# Antibody Fv variants against a gamma-butyrobetaine hydroxylase-like domain

The target was a gamma-butyrobetaine hydroxylase-like N-terminal domain-containing protein from Chloroflexota.

Target sequence: MGVQDVKLDSDYITILWDDGHEGIYPSRYLRGYCCCAACVEEMTGRRIVGENDVDEYVMALDWIQIGRYALQFLWSDAHDSGIYPFEVLRNLCRCDDCYSQ

Starting Fv, numbered sequentially along each chain: VH: EVQLVESGGGLVQPGRSLKLSCLASGSISSFNYMKWIRQAPGKGLEWVASIYPKVGLTYYADTVKGRFTISRDNARNTLYLQMTSLRSEDTALYYCAAVRSSSSSQDSVFWGPGTVVTVSS VL: EIVLTQSPTTMAASPGEKVTLNCLASSSVDDITWYQQKSGASPKLWIYGTSILASGVPNRFSGSGSGTSYSLAISSMEAEDVATYYCLHHEFSSGETFGAGTKLELK

This is the structural model for those sequences.
């Protein structure tokens, strides 16, 4: 599973996967799923920073790919330590097809 | 096509200040980020500073932190580099560059011709 | 921080020869960008995403690599390919890291 394209809009991140699926991720929602040590307690897995703790108008400013299995984003709140594995991103998709259950 | 034109370079003594400008022919808020890159005579390229123009988030090379300030004016489509406490090692051609990236396969980078800064006694 | 080491520092090639320029990262990176700079000119984006040719770049150029080892290759050297080539890695807060460049000359 790989990424063909990433598009950053103010309200959304769009990921075009190599199987042709187009993943859609509201910015605040995806930021709230960050799993870095500042957002999730490493020992317990308890969420320290969730979606409701993040600025309402947060947006992704930049992205890079980590290896062949993850993306990293720079957010408008200057947060940049979150690594999102492709498997996690695929499961978090909010496009109409994925979200319709 | 976006055009970038730098200005404000010149000959200055060590310890003095200069402010560089970079005028864009289109909206700078449309770029993912903008940057200053410098090149000393006969040397390679060196990153100086970057800005994300939509929100004004900035980053600096360690060699310029505390001395240089990158900023922008979205209404005037202009990027700035305020340089203070200049040193001889800051002598270089300073390029303005802007990055528009809509995807991993659709990158565009626009460069100006650069403006020369010479720091000499 | 990431350091990019380009080799060789200078290379000469005859027209028609295959050329390979190397970029070694001090730790694993996922993507390398290449710039071409001709004497007296601004740099031009040449290859991005490790292997994607920028607009107007001849098909004789290619980019490849993964992990710490990346390369730019020219399948058949031409006189217009004389330039300095820089590899670059982009990160957020640490900005951009350039290699020192490889100067490619005609033999």
């Amino acid at each position: 599973m790989g990424v063909q394209d990433v598009k950053l809009d103010s309200d959304y991140i769009t990921i075009l996967w190599d199987d042709g699926h187009e993943g859609i991720y509201p910015s605040r929602y995806l930021r709230g799923y960050c799993c870095c040590a500042a957002c999730v307690e490493e020992m317990t897995g308890r969420r320290i920073v969730g979606e409701n703790d993040v600025d309402e108008y947060v947006m992704a400013l930049d992205w890079i790919q980590i290896g062949r299995y993850a993306l990293q984003f720079l957010w408008s709140d200057a947060h940049d330590s979150g690594i999102y594995p492709f498997e996690v991103l695929r499961n978090l998709c909010r496009c109409d097809d994925c979200y319709s259950q | 096509e976006v055009q970038l034109v730098e200005s404000g370079g010149g000959l200055v003594q060590p310890g003095r200040s200069l402010k560089l400008s970079c005028l864009a022919s289109g909206s700078i808020s449309s770029f993912n980020y903008m940057k200053w890159i410098r090149q000393a005579p006969g040397k390679g390229l060196e990153w100086v500073a970057s800005i994300y123009p939509k929100v004004g988030l900035t980053y600096y090379a360690d060699t310029v932190k505390g001395r240089f300030t990158i900023s922008r004016d979205n209404a005037r489509n202009t990027l700035y580099l305020q340089m203070t406490s200049l040193r001889s090692e800051d002598t270089a051609l300073y390029y303005c560059a802007a990055v528009r990236s809509s995807s991993s396969s659709q990158d565009s980078v626009f460069w100006g011709p650069g403006t020369v800064v010479t720091v000499s006694s | 921080e990431i350091v990019l080491t380009q080799s060789p520092t200078t290379m000469a090639a005859s027209p028609g020869e295959k050329v390979t320029l190397n970029c070694l990262a001090s730790s694993s990176v996922d993507d390398i960008t290449w710039y071409q700079q001709k004497s007296g000119a601004s740099p031009k984006l040449w290859i991005y995403g490790t292997s994607i040719l920028a607009s107007g770049v001849p098909n004789r150029f290619s980019g490849s690599g993964s992990g710490t080892s990346y390369s730019l290759a020219i399948s058949s050297m031409e006189a217009e390919d004389v330039a300095t080539y820089y590899c670059l890695h982009h990160e957020f807060s640490s900005g951009e890291t350039f290699g020192a460049g490889t100067k490619l000359e005609l033999k």

All structures and binding effects were computed rather than measured, and may be mistaken.

## CDR-H2, CDR-H3 and the light-chain contacts

Round 1 put asparagine in place of VH Val55, tyrosine in place of VH Leu57 and VL Asp30, and arginine in place of VL His90. On the target, Val55 had touched Leu61, Leu57 had touched Leu74 and Ala78, and Asp30 and His90 had hydrogen-bonded to the Gln65 backbone and Asp62, respectively. Set against the starting sequence, the variant was a weaker predicted binder and was dropped. VL Arg90 formed a salt bridge with target Asp62, but VL Tyr30 lost the backbone bond, a possible cost.

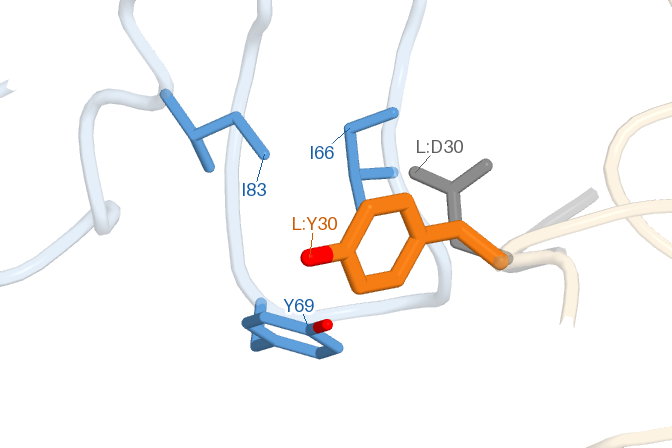
Tyrosine (orange) in place of VL Asp30 (gray), with target Ile66, Tyr69 and Ile83 (blue). These views use one predicted model apiece and draw its polar contacts as dashes; the text follows the consensus of the predictions, so the two can differ.

Round 2 placed isoleucine at VH Ser102, which had no steady target contact. Incorporating it boosted predicted affinity, and this variant became the parent sequence. Ile102 made no steady contact either, but VH Ser105 gained a hydrogen bond to target Asp5, suggesting an indirect effect on the loop.

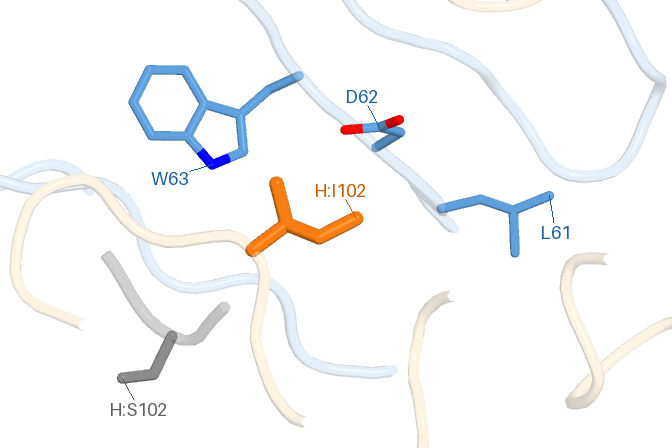
Isoleucine in place of VH Ser102, with target Leu61, Asp62 and Trp63.

Round 3 combined phenylalanine in place of VH Leu57, arginine in place of VH Tyr59, valine in place of VH Ser103 and tyrosine in place of VL Phe92. Tyr59 had grazed target Leu74, Ser103 had bonded to Asp5, and Phe92 had nestled against Asp62, Trp63, Ile64, Gln72, Phe73, Leu74 and Asp80. With these swaps, predicted affinity fell sharply. No reliable pose emerged to show why.

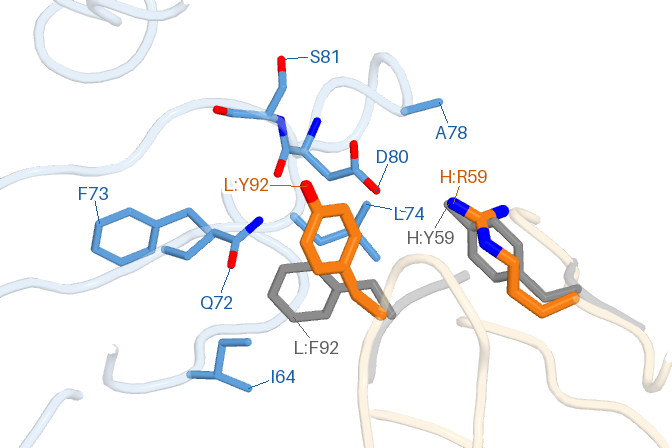
VL Tyr92 and VH Arg59 overlaid on the parent pose, with target Ile64, Leu74 and Asp80.

## CDR-L3

Round 4 examined arginine alone in place of VL Phe92, the ring lying between target Ile64 and Leu74. It severely hurt predicted binding. The pose was uncertain, but a flexible, charged side chain probably suited this largely nonpolar patch poorly, despite the nearby aspartates.

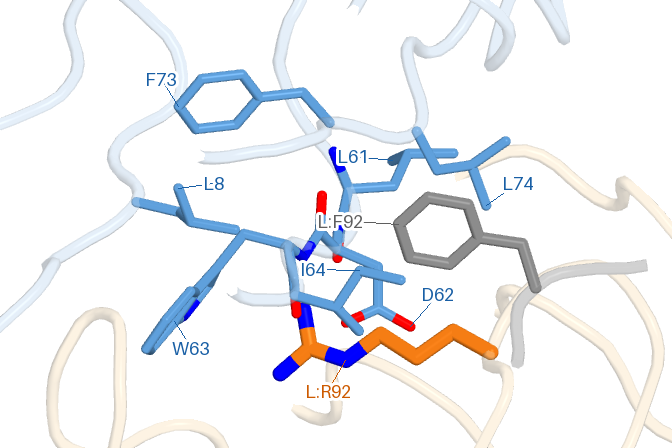
VL Arg92 overlaid on the parent pose, with target Asp62, Ile64 and Leu74.

Round 5 isolated tyrosine in place of the same VL Phe92, adding only a hydroxyl. Notably, this too greatly weakened the predicted interaction and left the pose unresolved. The site may have lacked room or a bonding partner for the hydroxyl. This swap alone could have accounted for round 3.

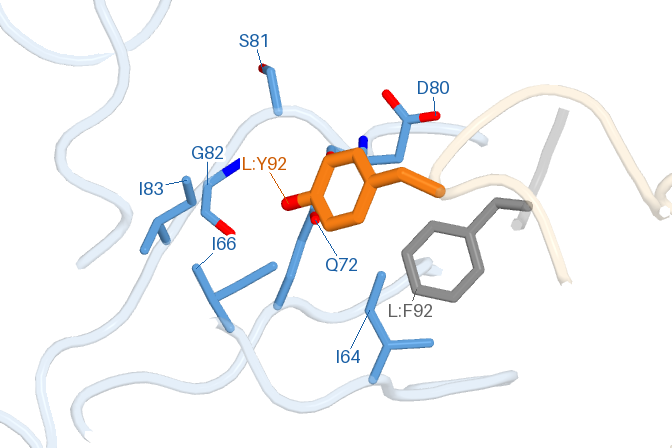
VL Tyr92 overlaid on the parent pose, with target Ile64, Gln72 and Asp80.

Round 6 isolated arginine in place of VL His90, a hydrogen-bond partner of target Asp62. The variant was a roughly equivalent predicted binder, so the parent sequence stayed. Arg90 formed a salt bridge with Asp62 and touched target Ile64, but the VH Ser105 bond to Asp5 disappeared, perhaps cancelling the gain.

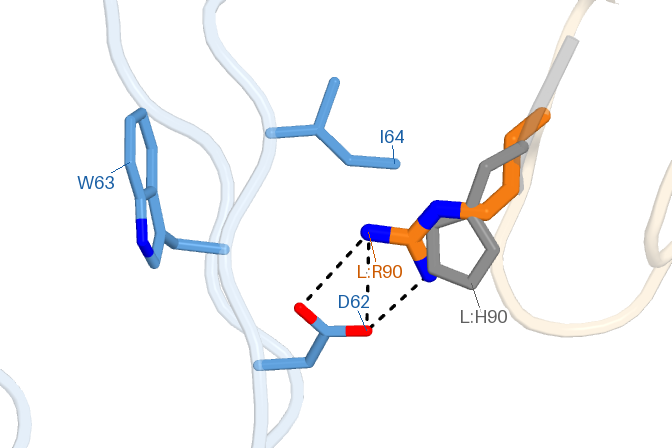
Arginine in place of VL His90, with target Asp62, Trp63 and Ile64.

## Loops along the target strands

Round 7 put histidine in place of VH Tyr52 and VL Asp30, tryptophan in place of VH Leu57, and methionine in place of VH Ile102. Tyr52 had lain against target Leu61 and Leu74 while hydrogen-bonding to Asp62, and Asp30 now bonded to the Gly67 backbone. Incorporating these swaps greatly reduced predicted affinity. No dependable pose was found, though the shorter histidine may have failed to reproduce the tyrosine's packing and bonding.

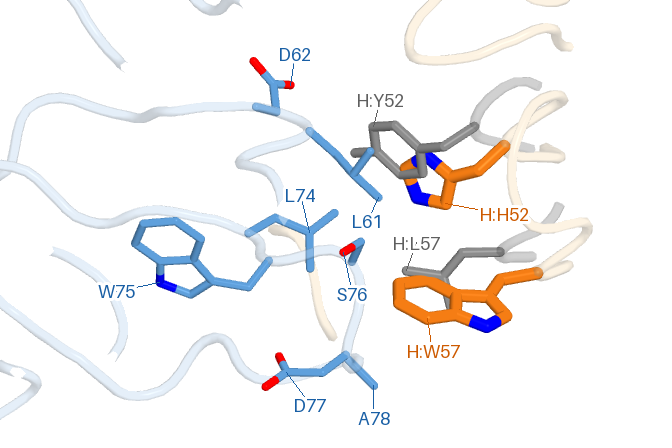
VH Trp57 and His52, with target Leu61, Asp62, Leu74 and Ala78.

Round 8 used lysine in place of VH Asn32, methionine in place of VH Tyr52, leucine in place of VH Ser103 and tyrosine in place of VL Phe92. Asn32 had only brushed target Leu61, whereas the others held contacts at Asp62 or Asp5. So modified, the binder's predicted affinity fell steeply, and its placement was unclear. Tyr92, already damaging alone, obscured the other effects.

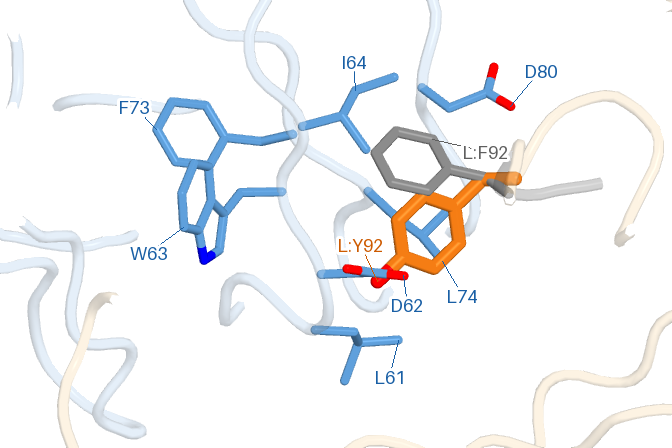
VL Tyr92 overlaid on the parent pose, with target Asp62, Ile64 and Leu74.

Round 9 concerned isoleucine in place of VH Val55, tyrosine in place of VH Ser103, and proline in place of VH Ser104 and VL Ser93. Ser104 had bonded to target Asp5 through both backbone and side chain, while Ser93 had no steady contact. The set badly hurt predicted binding and gave no credible pose. Proline lacks a backbone NH and may have disrupted the hold on Asp5.

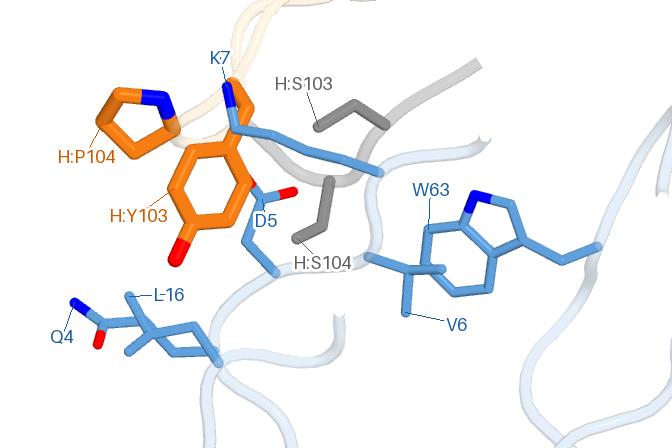
VH Tyr103 and Pro104 overlaid on the parent pose, with target Asp5 and Trp63.

Round 10 introduced glycine in place of VH Ile102 and, in VL, phenylalanine in place of His90, aspartate in place of Glu91 and arginine in place of Ser94. Only His90 had steadily engaged the target, at Asp62. The main finding was a much weaker predicted interaction, with no settled pose. Phenylalanine could not hydrogen-bond to Asp62, and glycine may have loosened CDR-H3.

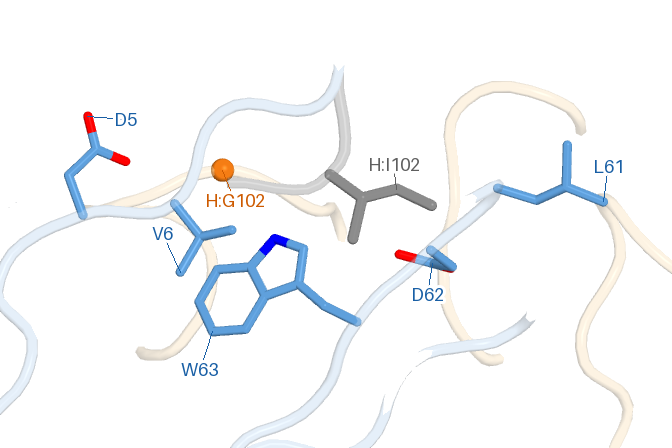
Glycine in place of VH Ile102, with target Asp5, Asp62 and Trp63.

Round 11 put arginine in place of VH Tyr52 and Ser104, leucine in place of VH Ile102, and isoleucine in place of VL Phe92. Against the parent sequence, the variant was a far weaker predicted binder. Its pose was undetermined, but removing both aromatic rings beside target Leu74 was a plausible cause.

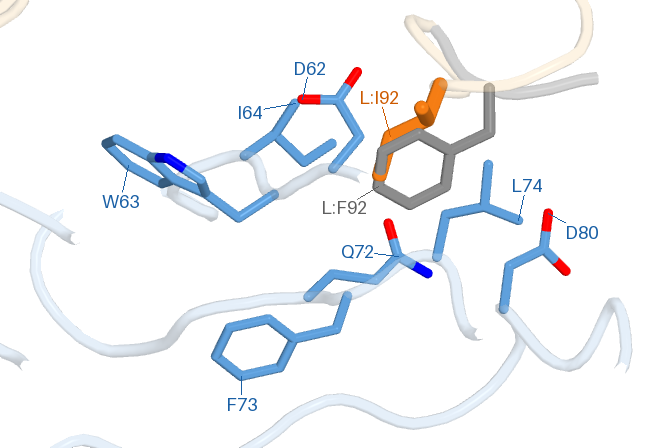
Isoleucine in place of VL Phe92, with target Ile64, Phe73 and Leu74.

Round 12 tested glutamate in place of VH Tyr52, threonine in place of VH Leu57, leucine in place of VL Phe92 and tyrosine in place of VL Ser93. All but Ser93 had touched target Leu74. Incorporating them cut predicted affinity heavily, with no trustworthy pose. Nonpolar packing was probably lost, and Glu52 may have repelled target Asp62.

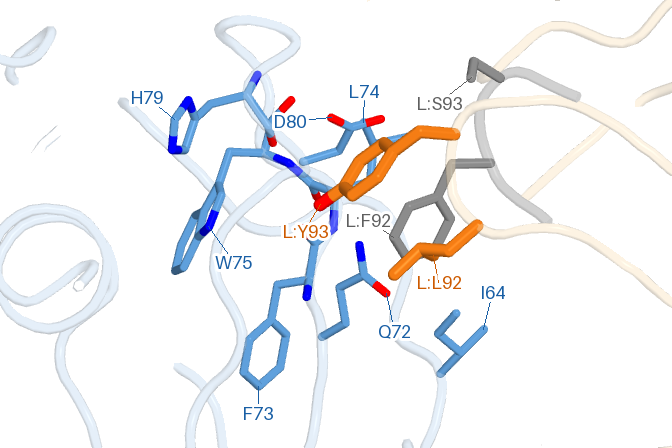
VL Leu92 and Tyr93 overlaid on the parent pose, with target Ile64, Leu74 and Asp80.

Round 13 brought leucine in place of VH Ile102, lysine in place of VH Ser105, glutamate in place of VL Asp30 and asparagine in place of VL Phe92. The latter three had contacted target Asp5, Gly67 and the Ile64 patch, respectively. Through these swaps, predicted affinity dropped markedly. The pose was again unreliable, and small, polar asparagine seemed a poor substitute for the ring.

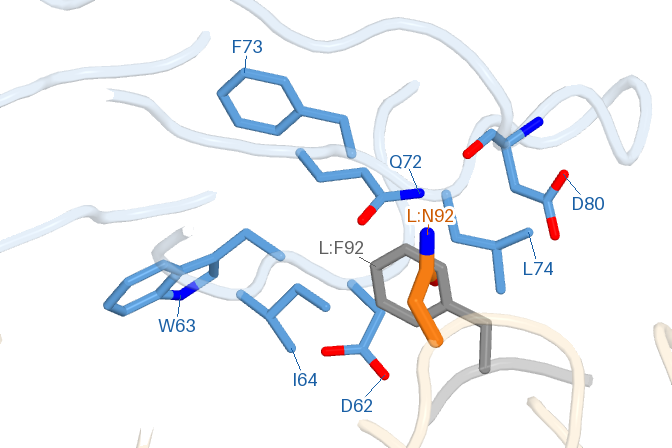
VL Asn92 overlaid on the parent pose, with target Trp63, Ile64 and Leu74.

## CDR-H3 and its neighbours

Round 14 examined valine in place of VH Leu57, histidine in place of VH Ile102 and VL Asp30, and glutamate in place of VH Ser104. Leu57, Asp30 and Ser104 had engaged target Leu74, Gly67 and Asp5, respectively. The combination greatly hurt predicted binding. VH His102 gained a bond to target Asp62, but those earlier contacts largely vanished, as did the VH Ser105 bond. Repulsion between VH Glu104 and target Asp5 may have contributed.

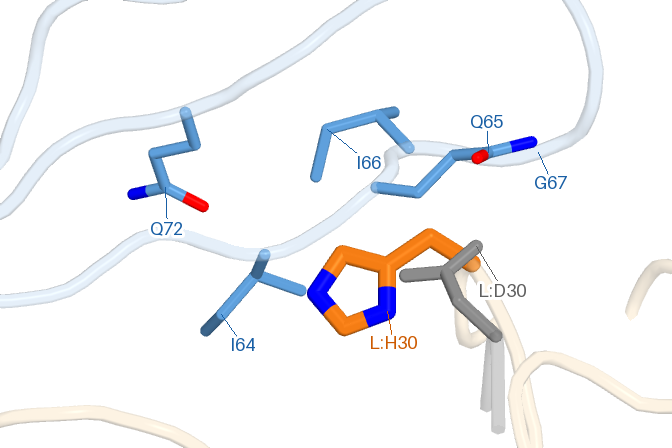
Histidine in place of VL Asp30, with target Ile64, Ile66 and Gly67.

Round 15 put arginine in place of VH Tyr33 and VL His90, phenylalanine in place of VH Ser104, and alanine in place of VL Asp31. Tyr33 and Asp31 had lacked steady contacts, while His90 and Ser104 had bonded to target Asp62 and Asp5. The notable result was a stronger predicted interaction, making this the parent sequence. Both arginines formed salt bridges with Asp62, and Arg90 also bonded to the target Trp63 backbone. VH Phe104 kept the backbone bond to Asp5 and reached target Thr14, Leu16 and Glu22, although the Ser105 bond was lost. Since Arg90 alone had been neutral, the gain probably required at least one other swap.

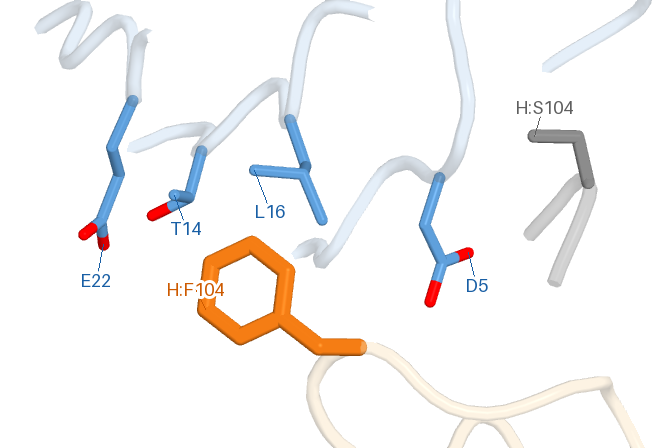
Phenylalanine in place of VH Ser104, with target Asp5, Thr14, Leu16 and Glu22.

Round 16 altered only VH, with proline in place of Asn32, serine in place of Ile102, leucine in place of Phe104 and glycine in place of Asp107. Asn32 and Ile102 had touched the target only lightly, Asp107 had no steady contact, and Phe104 had rested by target Leu16. The variant was a stronger predicted binder than the parent sequence and was kept. Ser102 met target Leu8 and formed a backbone bond with Trp63, while Leu104 settled against Trp63. VH Ser103 regained its Asp5 bond, and VH Leu57 and Tyr59 added packing on target Leu61 and Leu74. CDR-H3 may have seated better, though no swap was isolated.

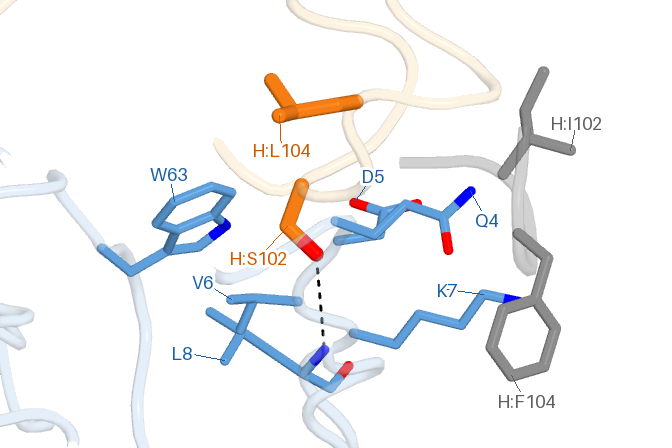
Leucine in place of VH Phe104 and serine in place of VH Ile102, with target Asp5, Leu8 and Trp63.

## The assembled interface

The round 16 design was the best overall, with a confidently modelled interface and far stronger predicted binding than the start. It carried VH Pro32, Arg33, Leu104 and Gly107 and VL Ala31 and Arg90, with VH position 102 back to serine.

Final sequence: VH: EVQLVESGGGLVQPGRSLKLSCLASGSISSFPRMKWIRQAPGKGLEWVASIYPKVGLTYYADTVKGRFTISRDNARNTLYLQMTSLRSEDTALYYCAAVRSSSLSQGSVFWGPGTVVTVSS VL: EIVLTQSPTTMAASPGEKVTLNCLASSSVDAITWYQQKSGASPKLWIYGTSILASGVPNRFSGSGSGTSYSLAISSMEAEDVATYYCLHREFSSGETFGAGTKLELK

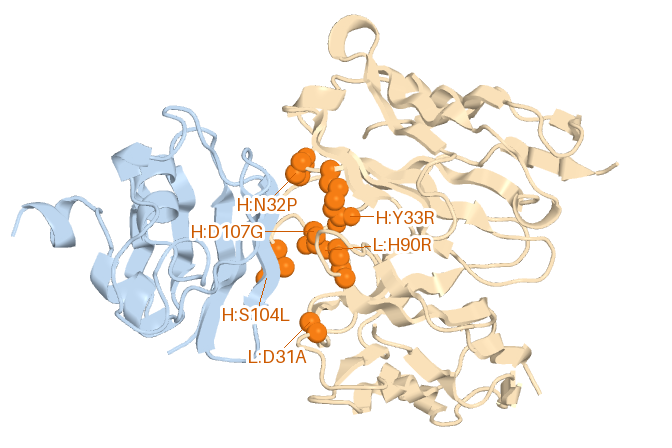
The final complex, with the target pale blue, the binder pale orange and side chains differing from the start as orange spheres.

The predictions most clearly favored phenylalanine at VL 92, against target Ile64, Phe73 and Leu74. They also favored positive charges and hydrogen-bond donors around target Asp62, supplied by VH Arg33, VH Tyr52 and VL Arg90. Nonpolar VH Val55 and Leu57 covered target Leu61 and Leu74, and VL Asp30 held the Gly67 backbone. At target Asp5, the favored arrangement was serines at VH 103 and 105 flanking a hydrophobic residue 104 able to form a backbone bond.

The predictions argued against replacing VL Phe92, even with tyrosine. Replacing VH Tyr52, VH Leu57 or VL Asp30, or placing proline or a charge at VH 104, also appeared unfavorable, although those swaps were tested only in combination.